# Reading a nanobody interface through its substitutions

The target is a putative membrane protein from Pseudomonadaceae.

Target sequence: MKTAHMFKTGALAVAMSFAASSAWAMEAEEFVDSAAEKGFAEIETSKLALERGQAEEVNQFAQKMIEDHRSTNEELKEMAQKKNIEFPDDATLMDRGKAMILQLREGENFDQAYANNQVVAHEQTIEIYEQASQELQDEELKKWASDQLGMLRDHYGEAKQLQTQTGAEDGGNNNSGNGGSGSNTGMNNTSGGSGQGNTGGN

Starting nanobody, numbered sequentially along the chain: QVQLVESGGGLVQAGGSLRLSCVVSGSIPVLYAMGWYRQAPGKQRELVAAITNFGRTKYVDSVKGRFTISKDNAKKTVYLQMNSLKPEDTADYFCNLQDRLKGKLDVWGQGTQVTVSS

In silico complex, binder last:
């Protein structure tokens, strides 16, 4: 079938094609990169919400996100420096996030797009922190990641509530916490791409 | 759906150089790593080099200083520059893309043969 066509010379290499993933456990540098990206994108997206948001609930949520994620990113940066892990600079992080920010800025229903974005963004951030809390070898970072999960899950719950308050996605109880359901429904025009907009967007 | 198309393999004399390319088509995951793996006859497949979406790299010890992995985001392409090639580098080389989050996508290219002659 298609495998036979694609692996013509390596037909006997079929045993290797899908038998052994050589995926490695999440490493400290990988966690720092991805967590920094998510936190930076959260701060910048929420700053945009202070500019464009219409509902008071969006403003209050956005202010809280800016404060909390700044604190988290400062802690992460300090830990990275202590461990001689290079922390991504702001220019790199901005380049990675600018496509998603532009997409939100140009959307028609900002409050709904932002609420949907926040649900997807926090789902992905929680997934990163959960994986780090299970897989990191550095015990200090591992524990720190675990300690952040309570706050991140609270943020996620608040984002789900924001969806309801803004009249955004109605399926807010879809067993969240996992999966890329951020583009669930016709709201995939702008907000569903928070994680898909490659929040670190180069 | 993600697909990987490799190129650049071939026959080269020991001490020579080759550059492998892997072009990605389709939607790339938010958090990913790409890598080159190789398999010599009768051997298990081994990681040669990997690069994350943030550009962090890792190499197997036997290729450090000789091989360089890099990427071009605009072209959705990952490269393996192989310098100072040795006969023991002879293998089928495979491009791989992994979704680094749970719910994994693990995609392989078709492979390209590298033969290093004495």
């Amino acid at each position: 079938m298609k495998t036979a066509h694609m692996f013509k010379t390596g037909a006997l290499a079929v045993a290797m094609s899908f038998a052994a993933s050589s995926a490695w456990a999440m490493e400290a540098e990988e966690f720092v990169d991805s967590a920094a990206e998510k936190g930076f994108a959260e701060i910048e997206t929420s700053k945009l919400a202070l500019e464009r948001g219409q509902a008071e609930e969006v403003n209050q949520f956005a202010q809280k996100m800016i404060e909390d994620h700044r604190s988290t990113n400062e802690e992460l940066k300090e830990m990275a420096q202590k461990k001689n892990i290079e922390f991504p600079d702001d220019a790199t992080l901005m380049d990675r996030g600018k496509a998603m920010i532009l997409q939100l800025r140009e959307g028609e229903n900002f409050d709904q797009a932002y609420a949907n974005n926040q649900v997807v963004a926090h789902e992905q951030t929680i997934e990163i922190y959960e994986q780090a809390s299970q897989e990191l070898q550095d015990e200090e970072l591992k524990k720190w990641a675990s300690d952040q999960l309570g706050m991140l899950r609270d943020h996620y719950g608040e984002a789900k509530q924001l969806q309801t308050q803004t009249g955004a996605e109605d399926g807010g109880n879809n067993n969240s916490g996992n999966g890329g359901s951020g583009s669930n429904t016709g709201m995939n025009n702008t907000s569903g791409g928070s994680g898909q907009g490659n929040t670190g967007g180069n | 759906q993600v697909q990987l198309v490799e190129s650049g393999g071939g026959l080269v004399q020991a001490g020579g150089s080759l550059r492998l390319s892997c072009v990605v088509s389709g939607s790339i995951p938010v958090l990913y790593a790409m890598g080159w793996y190789r398999q010599a006859p009768g051997k298990q497949r081994e990681l040669v080099a990997a690069i994350t979406n943030f550009g962090r790299t890792k190499y197997v010890d036997s290729v450090k200083g000789r091989f360089t992995i890099s990427k071009d985001n605009a072209k959705k392409t990952v490269y393996l520059q192989m310098n100072s090639l040795k006969p023991e580098d002879t293998a089928d080389y495979f491009c791989n893309l992994q979704d680094r989050l749970k719910g994994k996508l693990d995609v392989w290219g078709q492979g390209t043969q590298v033969t290093v002659s004495s």

All structures and outcomes here are computational predictions, and none has been checked by experiment.

## 1. L31Q and R100I

What happens when the binder takes L31Q in CDR1 together with R100I in CDR3? The pair is predicted to impair binding severely, leaving no reliable pose. L31 only grazes target S34, but R100 lies against target W24, hydrogen-bonds to its backbone and forms a salt bridge with target E30. Isoleucine can supply neither polar interaction, although this trial cannot separate that loss from the effect of Q31. The starting design stays.

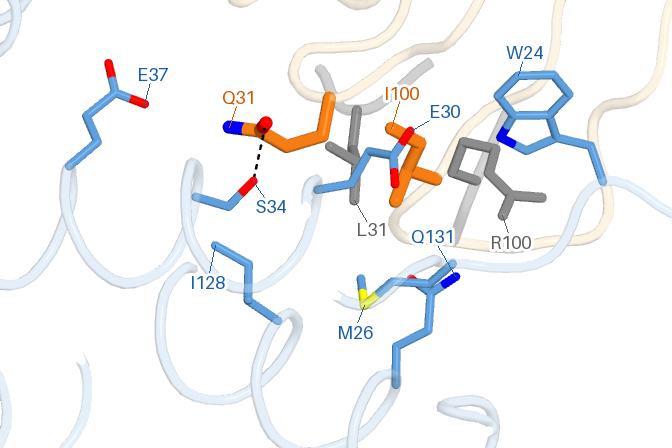
R100I and L31Q near target W24, E30 and S34, with old side chains in gray, new ones in orange and target residues in blue. Only one of the repeated predictions is pictured each time, with dashes for its possible hydrogen bonds; the discussion ignores those that don't recur across predictions.

## 2. L101V

How does L101V, in CDR3, affect the starting design? The predicted effect is strongly negative, and the substitution is dropped. Binder L101 rests on E127 and I128 in a target helix, whereas the valine variant cannot be placed with confidence. Valine is also hydrophobic, but it is shorter and branches closer to the backbone, so it may fail to reach this surface.

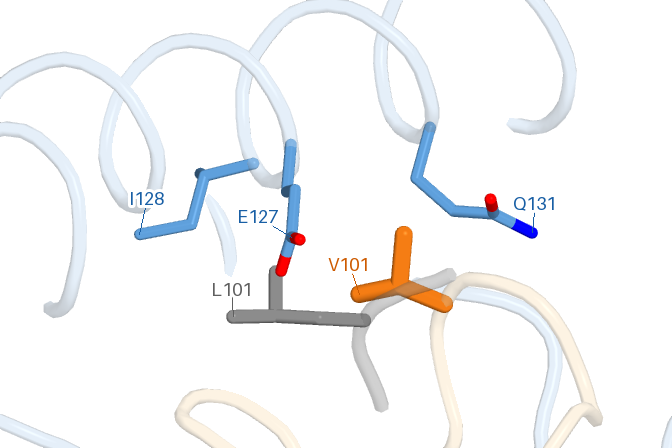
L101V beside target E127, I128 and Q131.

## 3. A33M and R56E

What about combining A33M in CDR1 with R56E in CDR2? This variant is predicted to bind far worse, with no dependable pose, and is set aside. Binder A33 sits against target W24, where methionine might be crowded. Binder R56 lies along target E29 and D33, forming a salt bridge with D33 and a hydrogen bond to the backbone of target E86. Glutamate would bring a negative charge to this acidic patch. Either substitution, or both, could be responsible.

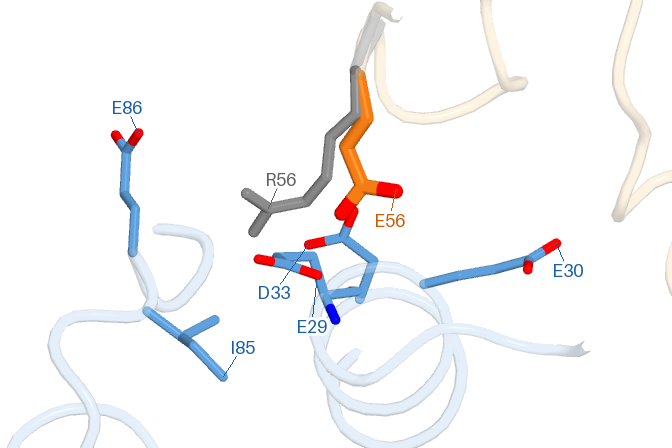
R56E near target E29, D33 and E86, with the variant laid onto the earlier design's pose.

## 4. V30A

Does V30A, in CDR1, change the picture? It is predicted to weaken binding greatly, so the starting design stands. Binder V30 only brushes target K38, Q124, G195, Q196 and N198, yet alanine leaves the complex without a convincing pose. Such light contacts do not explain so large an effect, though hydrophobic bulk here may help support the loop.

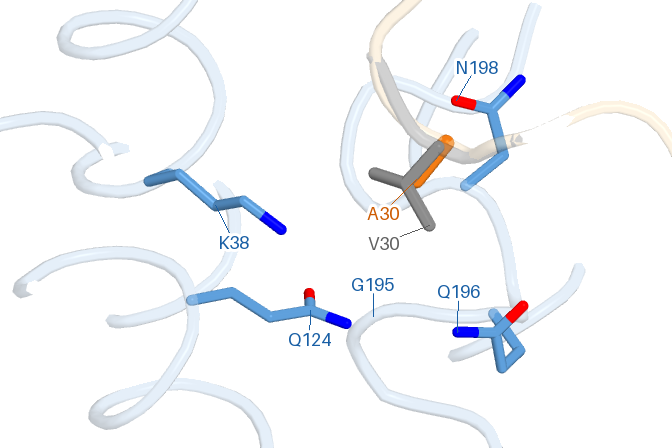
V30A near target K38, Q124 and Q196, with the variant laid onto the earlier design's pose.

## 5. F54S

What follows from F54S in CDR2? The predicted effect is negative, and phenylalanine stays. Binder F54 spreads its ring across target D33, E37 and R96, while serine makes only a glancing contact with target E30. The pose shifts, and binder R56 loses its hold on target D33 and the E86 backbone. A new salt bridge from binder K104 to target E127 apparently cannot compensate. The ring may therefore help position its neighbors as well as cover the target.

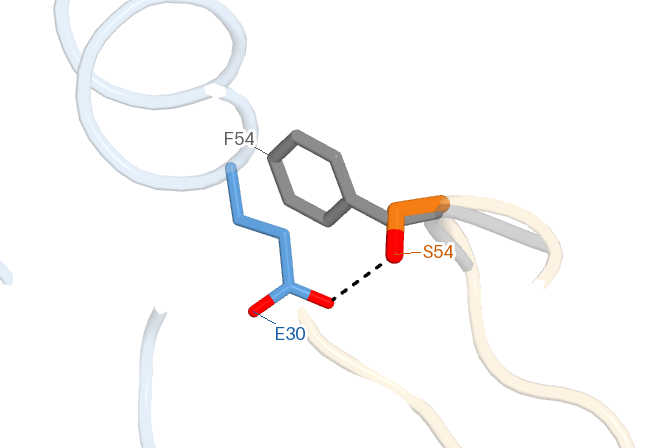
F54S near target E30, with the old binder laid onto the new pose.

## 6. R100T

How does the binder fare with R100T in CDR3? It is predicted to bind much worse, and the substitution is rejected. Threonine is polar, but it is short and uncharged, so it cannot reproduce arginine's salt bridge to target E30 and is unlikely to reach the backbone of target W24. No trustworthy pose emerges. Because this substitution comes alone, it shows that position 100 matters in its own right.

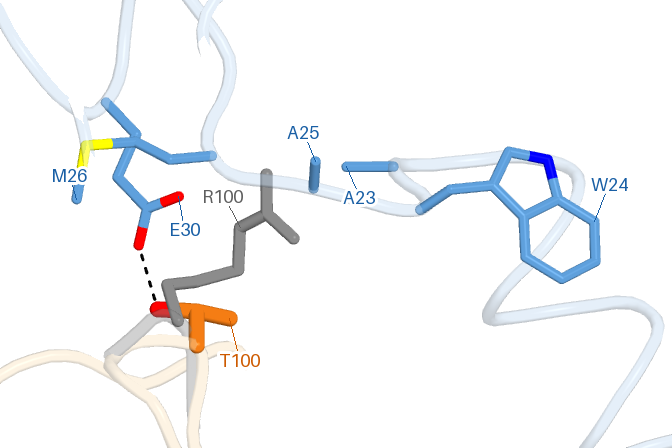
R100T beside target W24 and E30.

## 7. I28L and V30L

What do I28L and V30L do together in CDR1? They are predicted to improve binding, and both are carried into the new best design so far. Binder position 28 has no lasting target contact before or after. At position 30, valine's faint contacts give way to a leucine seated against target Q124 and I128, in a shifted pose. Extra hydrophobic reach is a plausible explanation, consistent with the result for alanine, but neither leucine is tested alone.

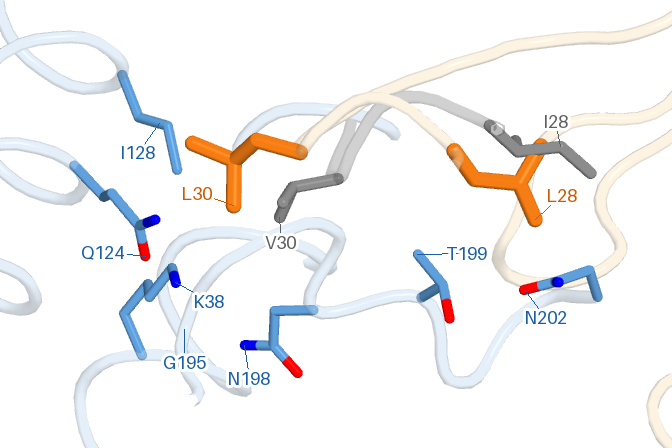
V30L and I28L, shown with target K38, Q124 and I128.

## 8. L31M

With those leucines in place, what does L31M in CDR1 do? The predicted effect is positive, and M31 joins the best design so far. Binder L31 only skims target M26 and S34, whereas methionine settles against target M26 and E30. Its flexible, unbranched side chain probably fits this junction of loop and helix more closely. As the pose adjusts, binder F54 gains contact with target L93, and binder N53 trades a backbone hydrogen bond to target R96 for one through its side chain.

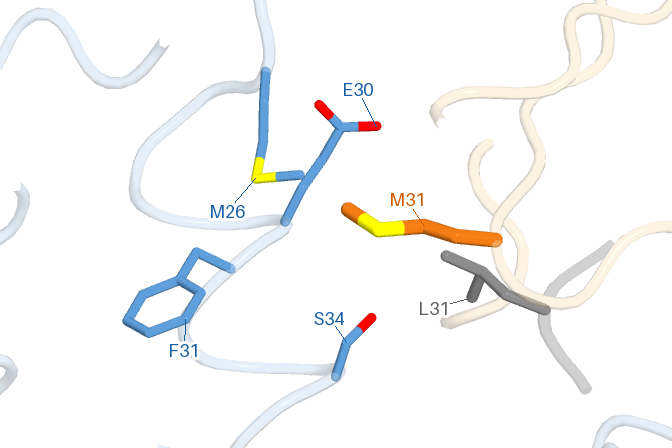
L31M beside target M26, E30 and S34.

## 9. Q98N

What comes of shortening a CDR3 side chain with Q98N? The substitution is predicted to strengthen binding and is kept in the best design so far. Binder Q98 contacts target A23 and W24; after a shift in pose, asparagine rests against S22 in the same target loop. The amide group is retained with one less carbon in the chain, which may let the loop sit more comfortably. The contacts alone do not make the reason clear.

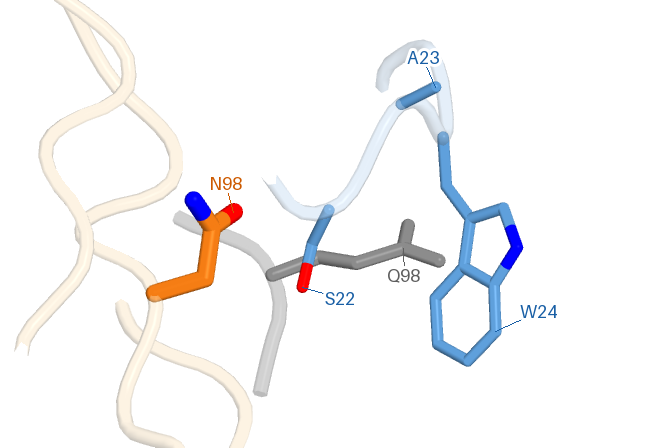
Q98N beside target S22, A23 and W24.

## 10. F54Q

How does F54Q in CDR2 compare with the best design so far? It is predicted to bind far worse and is discarded. By now binder F54 covers target D33, E37, P88, L93 and R96. Glutamine keeps contact with D33 and hydrogen-bonds to E37, but gives up the rest. The pose moves, bringing binder M31 onto target I128 and breaking the hydrogen bond from binder N53 to target R96. As with serine, a polar group seems a poor exchange for a broad aromatic face.

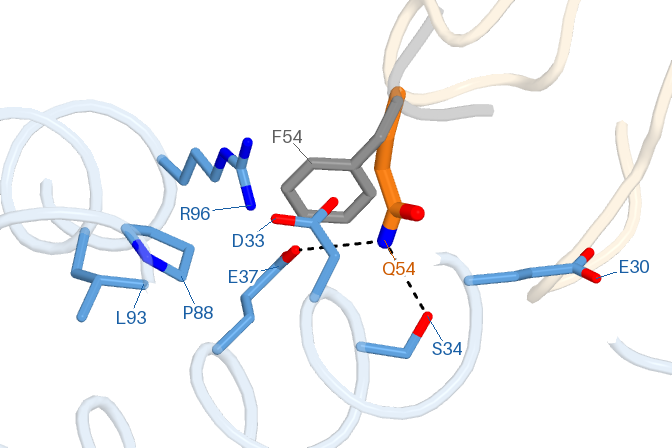
F54Q among target D33, E37, P88, L93 and R96.

## 11. T52V

What is the effect of T52V in CDR2, which replaces a hydroxyl with a methyl group? It is predicted to impair binding, so threonine remains. Both side chains lie against target E30, and in the shifted pose binder M31 even gains contact with target I128. These contacts do not account for the decline. Possibly the hydroxyl is better suited to a charged neighbor, or helps shape CDR2.

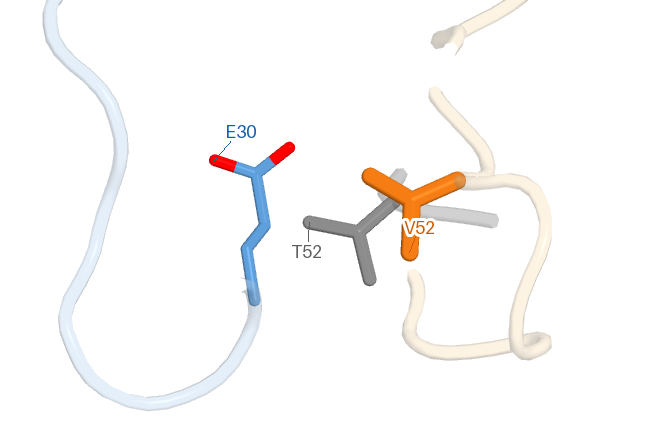
T52V beside target E30.

## 12. R100W

What happens with a large aromatic residue in CDR3, through R100W? The predicted effect is sharply negative, and arginine is retained. Binder R100 lies on target W24, hydrogen-bonds to the backbone of target W24 and A25, and pairs with target E30. Tryptophan instead contacts target E27, E30, Q131, A132, E135 and L136 in a different pose. It finds plenty of surface, but that apparently cannot replace the charge pairing and backbone bonds.

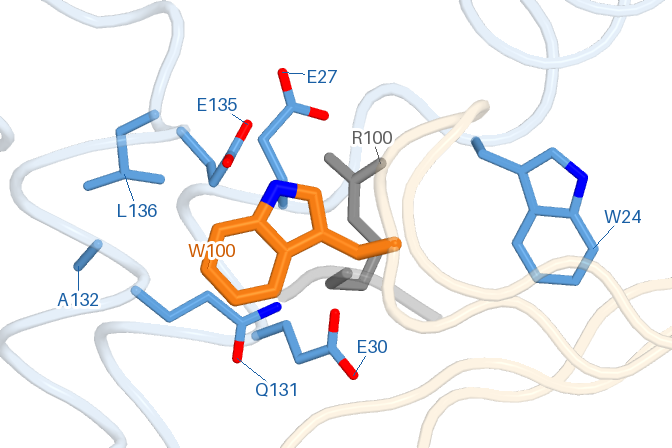
R100W with target W24, E27, E30, Q131 and E135.

## 13. L30I and F54L

What if L30I in CDR1 is paired with F54L in CDR2? Together they are predicted to weaken binding greatly, and neither is kept. Binder I30 still meets target Q124 but loses I128. Binder L54 contacts target D33, S34, E37 and R96, with a backbone hydrogen bond to R96, but no longer reaches P88 or L93.

In the shifted pose, binder R100 and K104 gain hydrogen bonds, while binder T52, N53 and K58 lose interactions with target E30, R96 and W24, respectively. Shape seems to matter even among hydrophobic residues, although the loss cannot be assigned to either substitution.

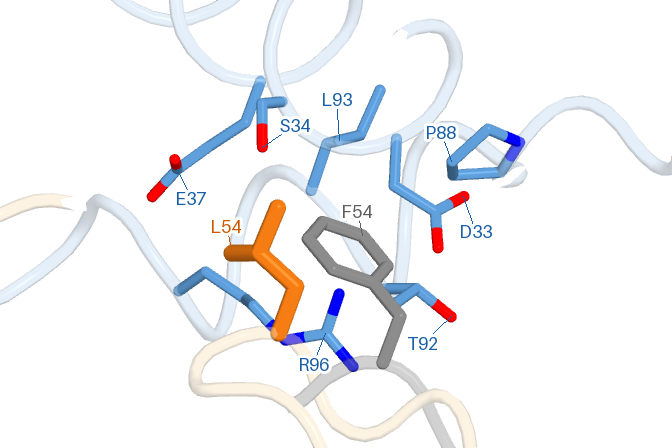
F54L among target D33, E37, P88, L93 and R96.

## 14. R56Y

How does R56Y in CDR2 turn out? The variant is predicted to bind much worse, so R56 stays. Arginine lies along target E29 and D33, pairs with D33 and donates a hydrogen bond to the E86 backbone; with tyrosine, no credible pose is found. Tyrosine offers bulk and a hydroxyl but no positive charge, which suggests that this acidic patch favors a long, basic side chain.

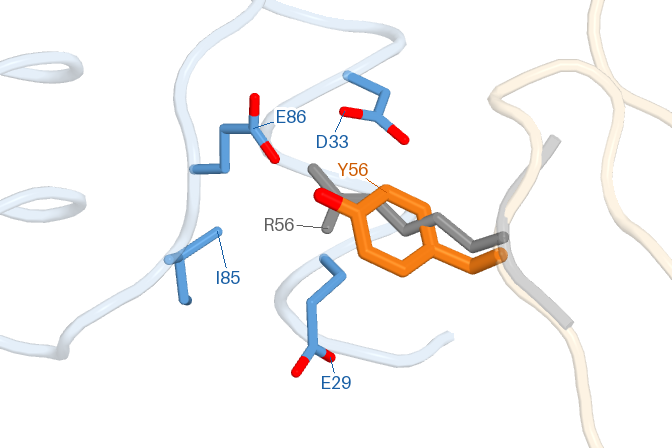
R56Y near target E29, D33 and E86, with the variant laid onto the earlier design's pose.

## 15. R100I

What does R100I in CDR3 do on its own, in the best design so far? It is predicted to impair binding and is not adopted. Isoleucine contacts target M26, E27 and E30, without arginine's salt bridge or its bonds to the target loop backbone.

As the pose shifts, binder L30 gains target E127, and binder M31 exchanges target M26 for I128 and Q131. Binder N53 loses its hydrogen bond to target R96, and binder K58 its salt bridge to target E27. As with tryptophan, new packing seems unable to offset the missing polar interactions.

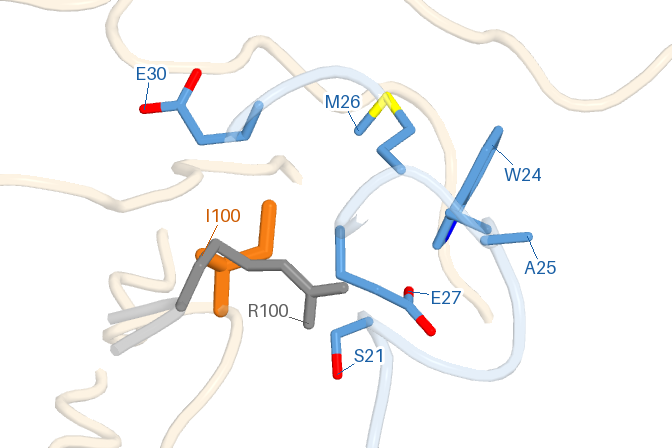
R100I near target W24, A25, M26, E27 and E30.

## What this target wants from a binder

The best design overall carries I28L, V30L, L31M and Q98N. It has a confidently modelled interface and is predicted to bind far better than the starting design.

Final sequence: QVQLVESGGGLVQAGGSLRLSCVVSGSLPLMYAMGWYRQAPGKQRELVAAITNFGRTKYVDSVKGRFTISKDNAKKTVYLQMNSLKPEDTADYFCNLNDRLKGKLDVWGQGTQVTVSS

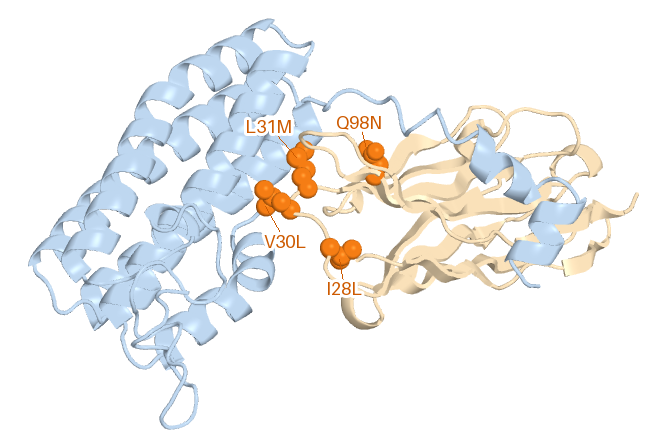
The whole final complex, with the target in pale blue, the binder in pale orange and side chains that differ from the start as orange spheres.

The predictions favor long, positively charged side chains facing the target's acidic residues. Binder R100 pairs with target E30 while bonding to the W24 and A25 backbone, and binder R56 pairs with target D33 while bonding to the E86 backbone. Binder K58 and K104 add salt bridges to target E27 and E135, though neither position was varied.

Around these charges, the predictions favor hydrophobic residues of suitable reach and shape: an aromatic ring at binder position 54 over target D33, E37, P88, L93 and R96, leucines at 30 and 101 against the helix bearing target I128, and methionine at 31 against target M26 and E30. Small polar residues suit binder positions 52 and 98, with threonine by target E30 and asparagine by target S22.

They disfavor replacing either arginine, exchanging F54 for a polar residue, shortening the side chain at 30 or 101, and removing the hydroxyl at 52, even when the change brings new contacts elsewhere.